The target is a ubiquitin-like domain-containing protein from Mesangiospermae.

Target sequence: MQAMYIRVKRNRTTYFIQCDPTETILQIKEKLYNLIDQPVNDQRLILMPAGDVLEDSKSLADQKVENDAVVALTLRKDDNAFEDVNIVRPNDFYQSHDSEGGANW

Starting minibinder: SNDYKVVPVGYGNLKERLKFPFLVAITAPDKYESIGDIYELRELAKAMLSLAKKYGEKKAIKDYKKILKKIEKKIKELQ

Here is the predicted structure of the unmutated complex.
């Protein structure tokens, strides 16, 4: 059984996350918490392009999240509202490559 | 402040973590028709090459250099 991956996107950042189809969205959010220090309750994951909000207790497979899927990440703002989806596509120009972050890389 | 950033998140020891994004990069360019997706893979390969160089992993350095060349070729074909 080969592992899968998803592309979690927010603003100008893409996380290529190795995962398993049986993992729940809660488990994915816990991985993101370790990377970006945003609590699970402050995260919303949205399957793109359809825009379905992914449910924490269901697996990737149960929600038809397939290999190489694009998942938008939005963060809770003040007033308990979530930010709007904002995904910025890269352009053909030189960019800084300083993404060596993350304790569990 | 407008830098595009790619963060590979893998599991296992260093060699296994370096290998997983390589497998992504070698299989994905043939699947994607969108030039934006291929630019994203280029950034992934660049990030992994930088990391492989940081840790002195000679095989990974060679592998990511080759995949970066393939990605650049694909970009030219799609433009």
């Amino acid at each position: 059984m080969q592992a899968m991956y998803i592309r979690v996107k927010r603003n100008r950042t893409t996380y290529f996350i190795q995962c398993d189809p049986t993992e729940t969205i809660l488990q994915i959010k816990e991985k993101l918490y370790n990377l970006i220090d945003q609590p699970v309750n402050d995260q919303r994951l949205i399957l793109m392009p359809a825009g379905d909000v992914l449910e924490d207790s269901k697996s990737l497979a149960d929600q038809k999240v397939e290999n190489d899927a694009v998942v938008a990440l939005t963060l809770r703002k003040d007033d308990n509202a979530f930010e709007d989806v904002n995904i910025v596509r890269p352009n053909d120009f030189y960019q800084s490559h300083d993404s060596e972050g993350g304790a569990n890389w | 402040s407008n830098d595009y950033k790619v963060v590979p998140v893998g599991y296992g020891n260093l060699k296994e973590r370096l290998k997983f994004p390589f497998l992504v990069a070698i299989t994905a360019p043939d699947k994607y028709e969108s030039i934006g997706d291929i630019y994203e893979l280029r950034e992934l390969a660049k990030a992994m090459l930088s990391l492989a160089k940081k840790y002195g992993e000679k095989k990974a350095i060679k592998d990511y250099k080759k995949i970066l060349k393939k990605i650049e070729k694909k970009i030219k074909e799609l433009q």

Every structure and outcome here is a computed prediction, with nothing measured in a lab.

What happens when the binder's second helix takes L44I, K46R and L51N? The mutant is predicted to weaken binding. I44 still lies against target F16, and the other two positions make no lasting contact before or after. The binder shifts, however, and its E40 leaves F16. A β-branched side chain may fit poorly at 44, but no mutation is isolated. The starting design remains the incumbent, the best so far.

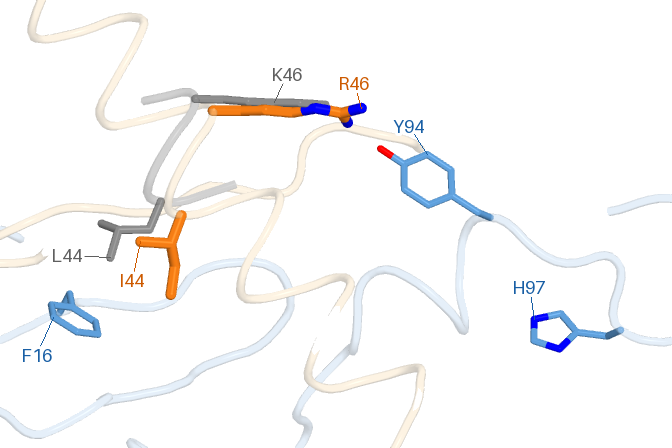
L44I and K46R near target F16, Y94 and H97, with old side chains gray, new ones orange and target residues blue. Here and below, any dashes link polar atoms that lie close in one sampled model; the text follows the consensus of the predictions, so the two can differ.

How do K5R, Y11K and Y39F fare? They are predicted to strengthen binding, and all three are carried forward. Binder Y11 touched target Q18 and K31. K11 keeps Q18 and forms salt bridges with target D20 and E23, which plausibly outweigh the nearby positive charge of K31. Binder R5 preserves the backbone hydrogen bonds to target R12 and T14, while F39 keeps target P90 and loses N91.

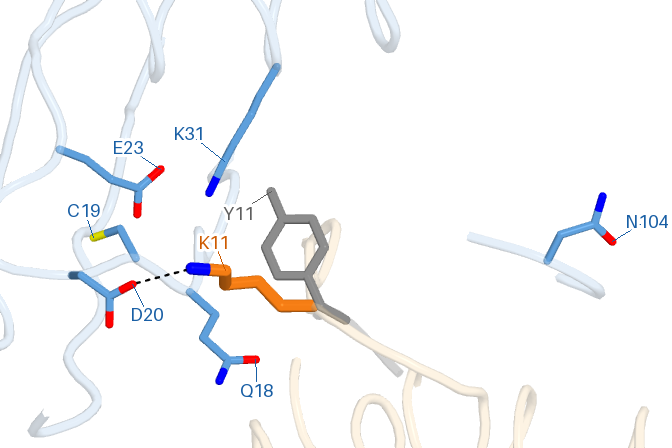
Y11K with target Q18, C19, D20, E23 and K31.

What follows from R5K, V6G and R42A? Predicted binding weakens greatly, and the mutant cannot be placed reliably on the target. Lysine at 5 was tolerated at the start, and R42 had no stable contact, so suspicion falls on V6G. Glycine removes a side chain that rested on target F16 and may loosen the binder strand that pairs with the target's sheet.

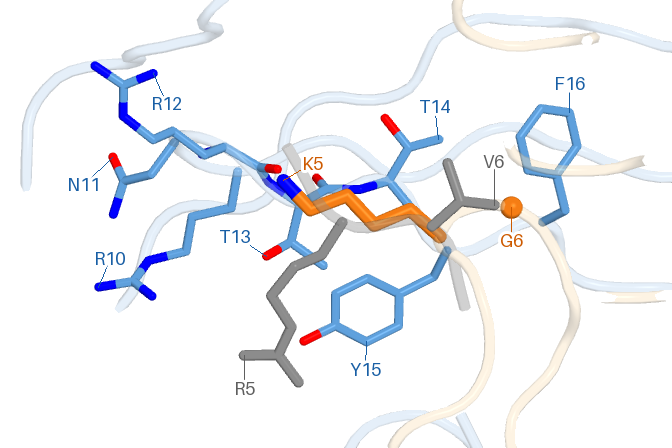
R5K and V6G overlaid on the incumbent's pose, beside target R10 through F16.

What does D37T do alone? It is predicted to destabilize the complex severely, leaving no trustworthy pose. Binder D37, in the second helix, forms a salt bridge with target R7. Threonine lacks the charge and is β-branched, so the lost ion pair, perhaps with local strain, is the likely cause.

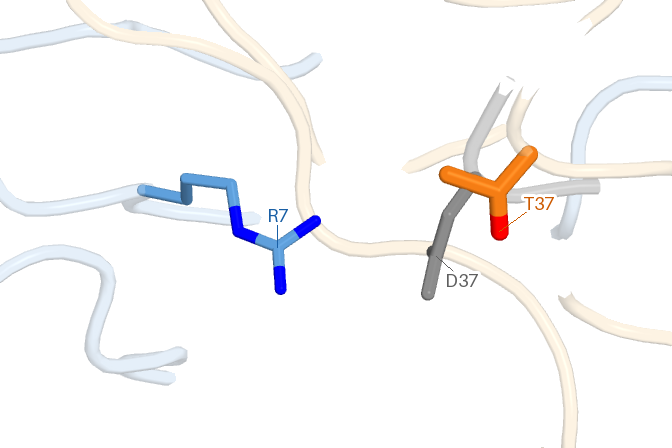
D37T overlaid on the incumbent's pose, beside target R7.

And P21W, in the first helix? This mutation is predicted to stabilize the complex greatly, and the mutant becomes the incumbent. Proline made no lasting contact, whereas tryptophan spreads over target Y5, F16, I17 and Q18. Its broad ring probably fills unused space on the face of the sheet. As the pose adjusts, binder F20 trades target F16 for A3, and binder Y32 settles against target D68.

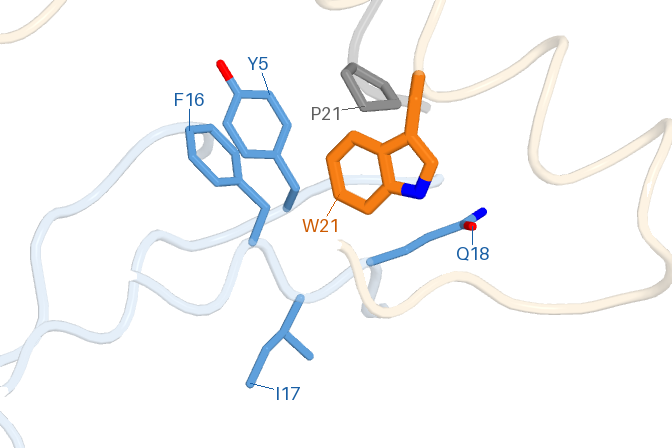
P21W with target Y5, F16, I17 and Q18.

How does T27Y, in the same helix, compare? Predicted binding is essentially unchanged, and the mutation is not kept. Neither threonine nor tyrosine engages the target, which suggests that an added ring is of little use without a surface to cover.

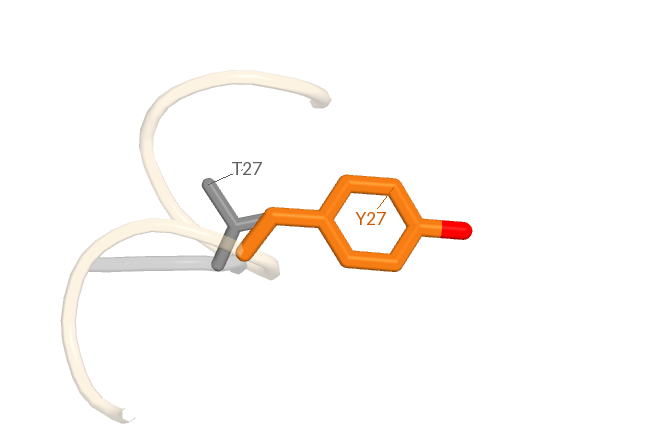
T27Y, with no target residue near enough to draw.

What about E16A? The modelled complex is about as stable as before, so the incumbent stays. This first-helix position makes no steady contact with either side chain, consistent with its charge mattering little to the interface.

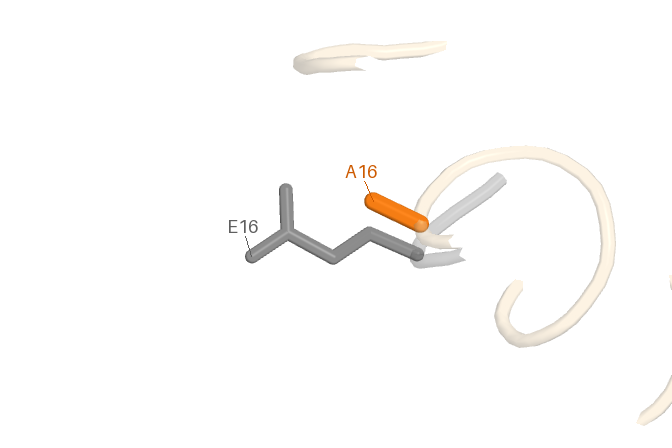
E16A, with no target residue near enough to draw.

What comes of V7W, V9A and Q79Y? Together they are predicted to weaken binding. The strand keeps its backbone hydrogen bonds, W7 adds target L35, and Y79 reaches target F93. Yet A9 no longer touches target I17, binder W21 loses I17 too, and binder Y32 stops packing against target D68. The new contacts apparently fail to repay those losses.

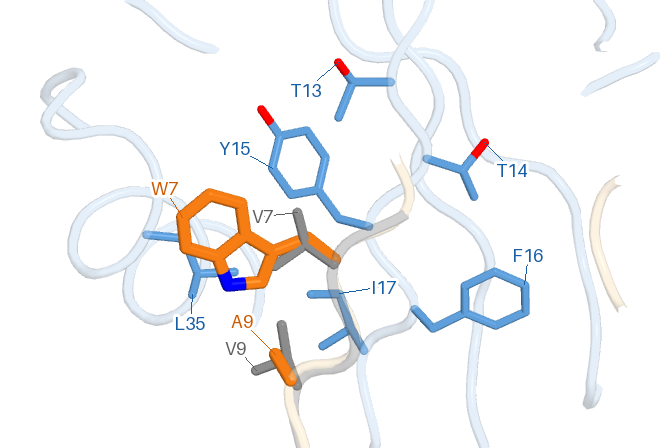
V7W and V9A with target T13 through I17 and L35.

How does the binder respond to the loop mutation Y32Q? Predicted binding stays about level, and Y32 is retained. Tyrosine hydrogen-bonds to target Y5 and D68, while glutamine bonds to target R7 and D68. Binder D37 also moves its salt bridge from target R7 to R89, with a backbone hydrogen bond now linking it to R7. One polar network seems to substitute for another.

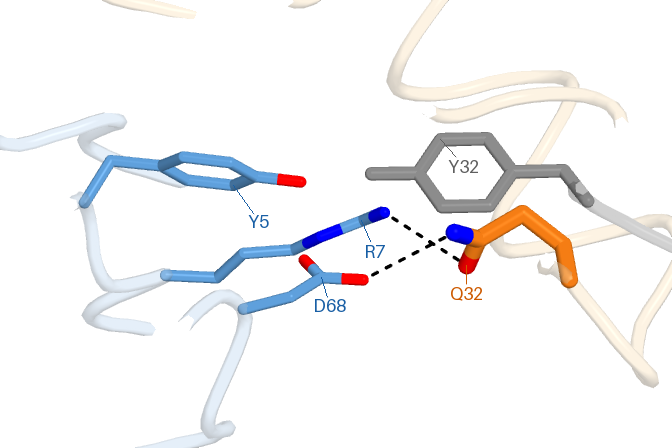
Y32Q with target Y5, R7 and D68.

What if Y32Q comes with R5K and K11Y? The combination is predicted to destabilize the complex sharply. Y11 holds target Q18 but gives up the contact with C19 and the salt bridge to E23. K5 keeps the strand pairing, and Q32 this time finds no steady partner. Since Y32Q alone was neutral, the lost charge at 11 is a reasonable suspect, though the mutations may interact.

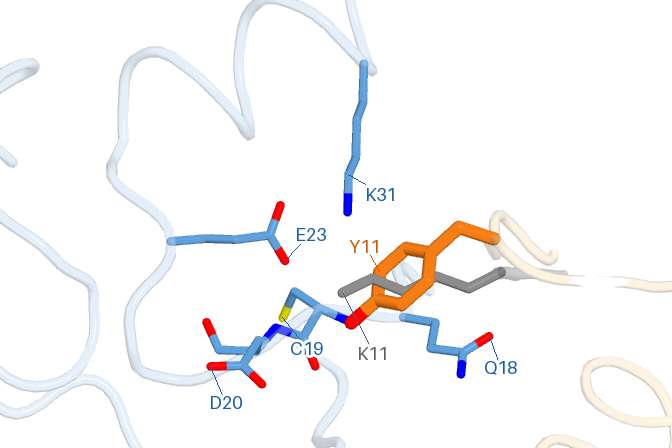
K11Y with target Q18, C19, D20, E23 and K31.

Where do V9P, K11Y and W21L lead? Binding is predicted to weaken greatly, with a shifted pose. Proline has no amide hydrogen to donate, and position 9 loses its backbone bonds to target F16 and Q18. Y11 leaves target Q18 and E23 and only grazes N34 and L35, while L21 keeps none of the tryptophan's contacts. Any of the three could contribute.

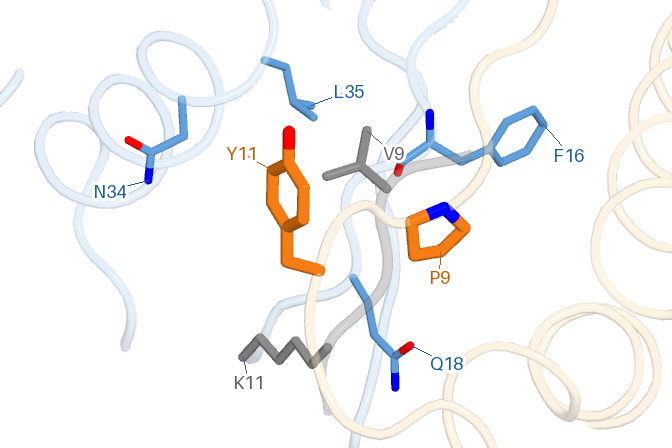
K11Y and V9P with target F16, Q18, N34 and L35, the old binder overlaid on the new pose.

What is the effect of V24Q, Y32P and L44Y? A large destabilization is predicted. Q24 still meets target Y5 and Y44 still meets target F16, although both bring polar groups to previously hydrophobic side-chain positions. P32 loses the hydrogen bonds to target Y5 and D68, and the binder moves, taking its F39 off target P90. Proline may reshape the loop, but its share is unclear.

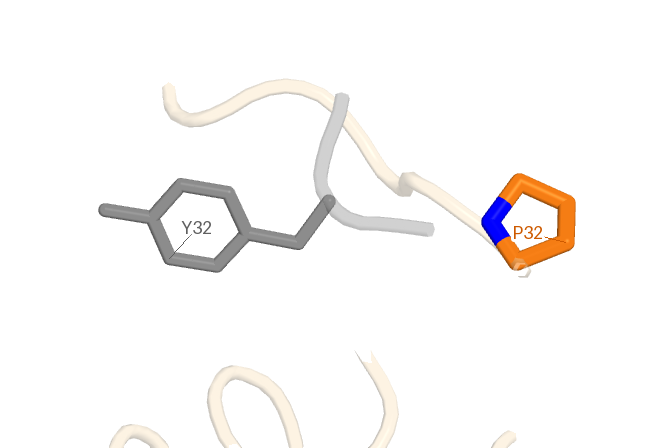
Y32P, the old binder overlaid on the new pose, with no target residue near enough to draw.

How does a mutant with V9E, F20L and Q79K do? It is predicted to weaken binding. E9 maintains the backbone pairing but loses target I17 and puts a charge beside target L35, probably a poor match. L20 retains only Q18 of the phenylalanine's target partners, dropping A3 and Y5, and position 79 loses a faint touch on target D98. In the shifted pose, binder K11 also loses its bridge to target E23.

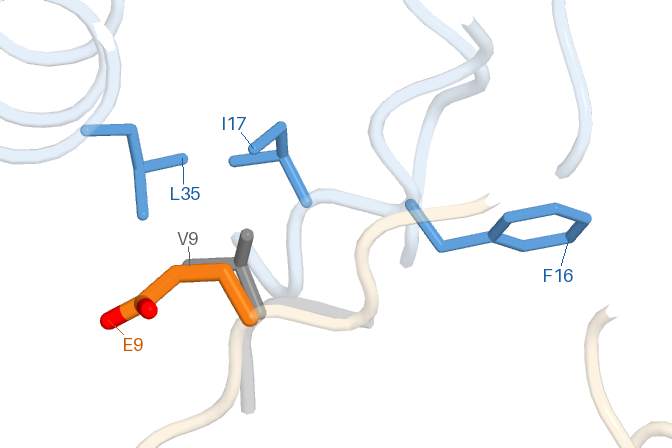
V9E with target F16, I17 and L35.

What do Y4L, V9T and G36A bring? They are predicted to destabilize the complex markedly. L4 keeps target P90 but loses R12 and the tyrosine's hydrogen bonds to target K9 and T14. T9 has valine's shape with a polar hydroxyl, and it loses target I17 and the backbone-to-backbone bond with Q18. A36 packs more closely on target P90, seemingly too small a gain to compensate.

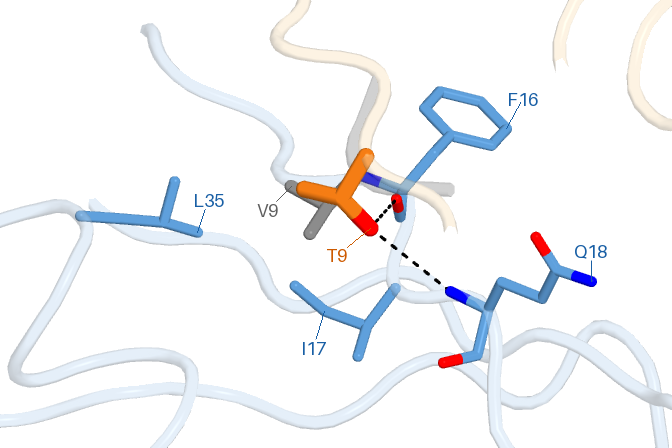
V9T with target F16, I17, Q18 and L35.

What happens with E40Q, R42K and L44F in the second helix? Predicted binding is much weaker. Binder E40 forms salt bridges with target R7 and K9, whereas neutral Q40 offers only hydrogen bonds to target K9 and T14. F44 loses the leucine's contact with target F16, and K42 drops a marginal one with target Y94. Lost charge pairing and lost packing probably both count.

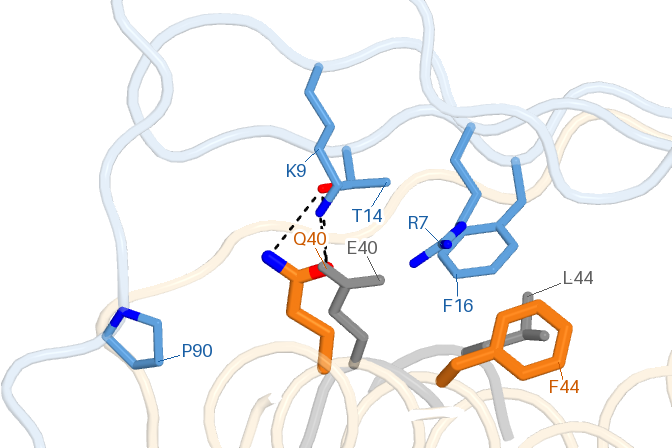
E40Q and L44F with target R7, K9, T14, F16 and P90.

How do P8Y, V9I and K11L turn out? This mutant is predicted to weaken binding greatly. Y8, like proline, only brushes target F16, and I9 keeps the valine's contacts while adding target K31. L11, however, cannot form the bridge to target E23 and also loses C19. The pose shifts, separating binder W21 from target I17 and binder Y32 from target D68. The missing lysine is again a plausible but unisolated cause.

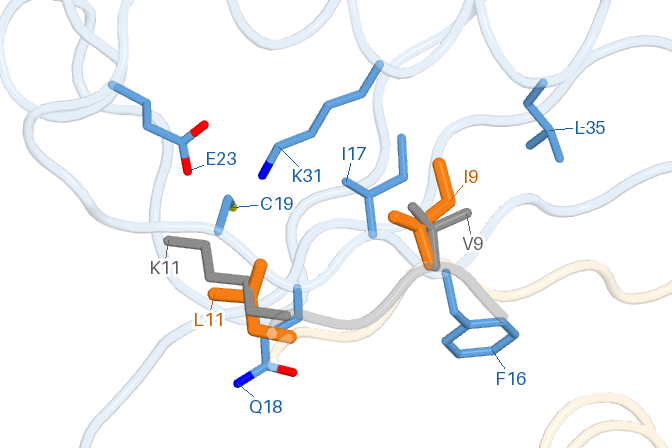
V9I and K11L with target F16 through C19, E23, K31 and L35.

The best design overall carries K5R, Y11K, P21W and Y39F. Its interface is modelled with confidence, and it is predicted to bind far more strongly than the start.

Final sequence: SNDYRVVPVGKGNLKERLKFWFLVAITAPDKYESIGDIFELRELAKAMLSLAKKYGEKKAIKDYKKILKKIEKKIKELQ

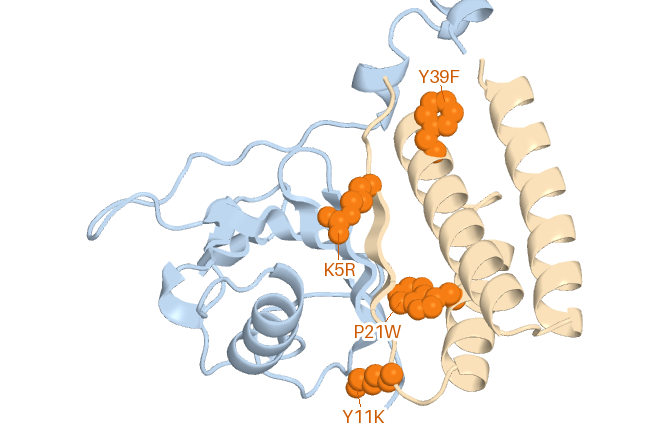
The final complex, with the target pale blue, the binder pale orange and side chains that differ from the start as orange spheres.

The predictions favor a binder whose strand pairs, through positions 5, 7 and 9, with the backbone of target R12, T14, F16 and Q18. Valine suits position 9, against target I17 and L35, although its replacements all come with other mutations. The face of the sheet around target Y5 and F16 favors hydrophobic cover from binder V6, F20, V24, L44 and especially W21, the only gain traced to a single mutation.

Around that core, the models favor complementary charges: binder D37 and E40 toward the target's R7 and K9 patch, and binder K11 toward target E23. Binder Y4 adds hydrogen bonds, and position 32 can reach target D68 with tyrosine or glutamine. The predictions argue against removing those charges, shrinking the aromatics at 20 and 21, or placing glycine at 6 or proline at 9, and they show no benefit from the mutations at 16 and 27, away from the interface.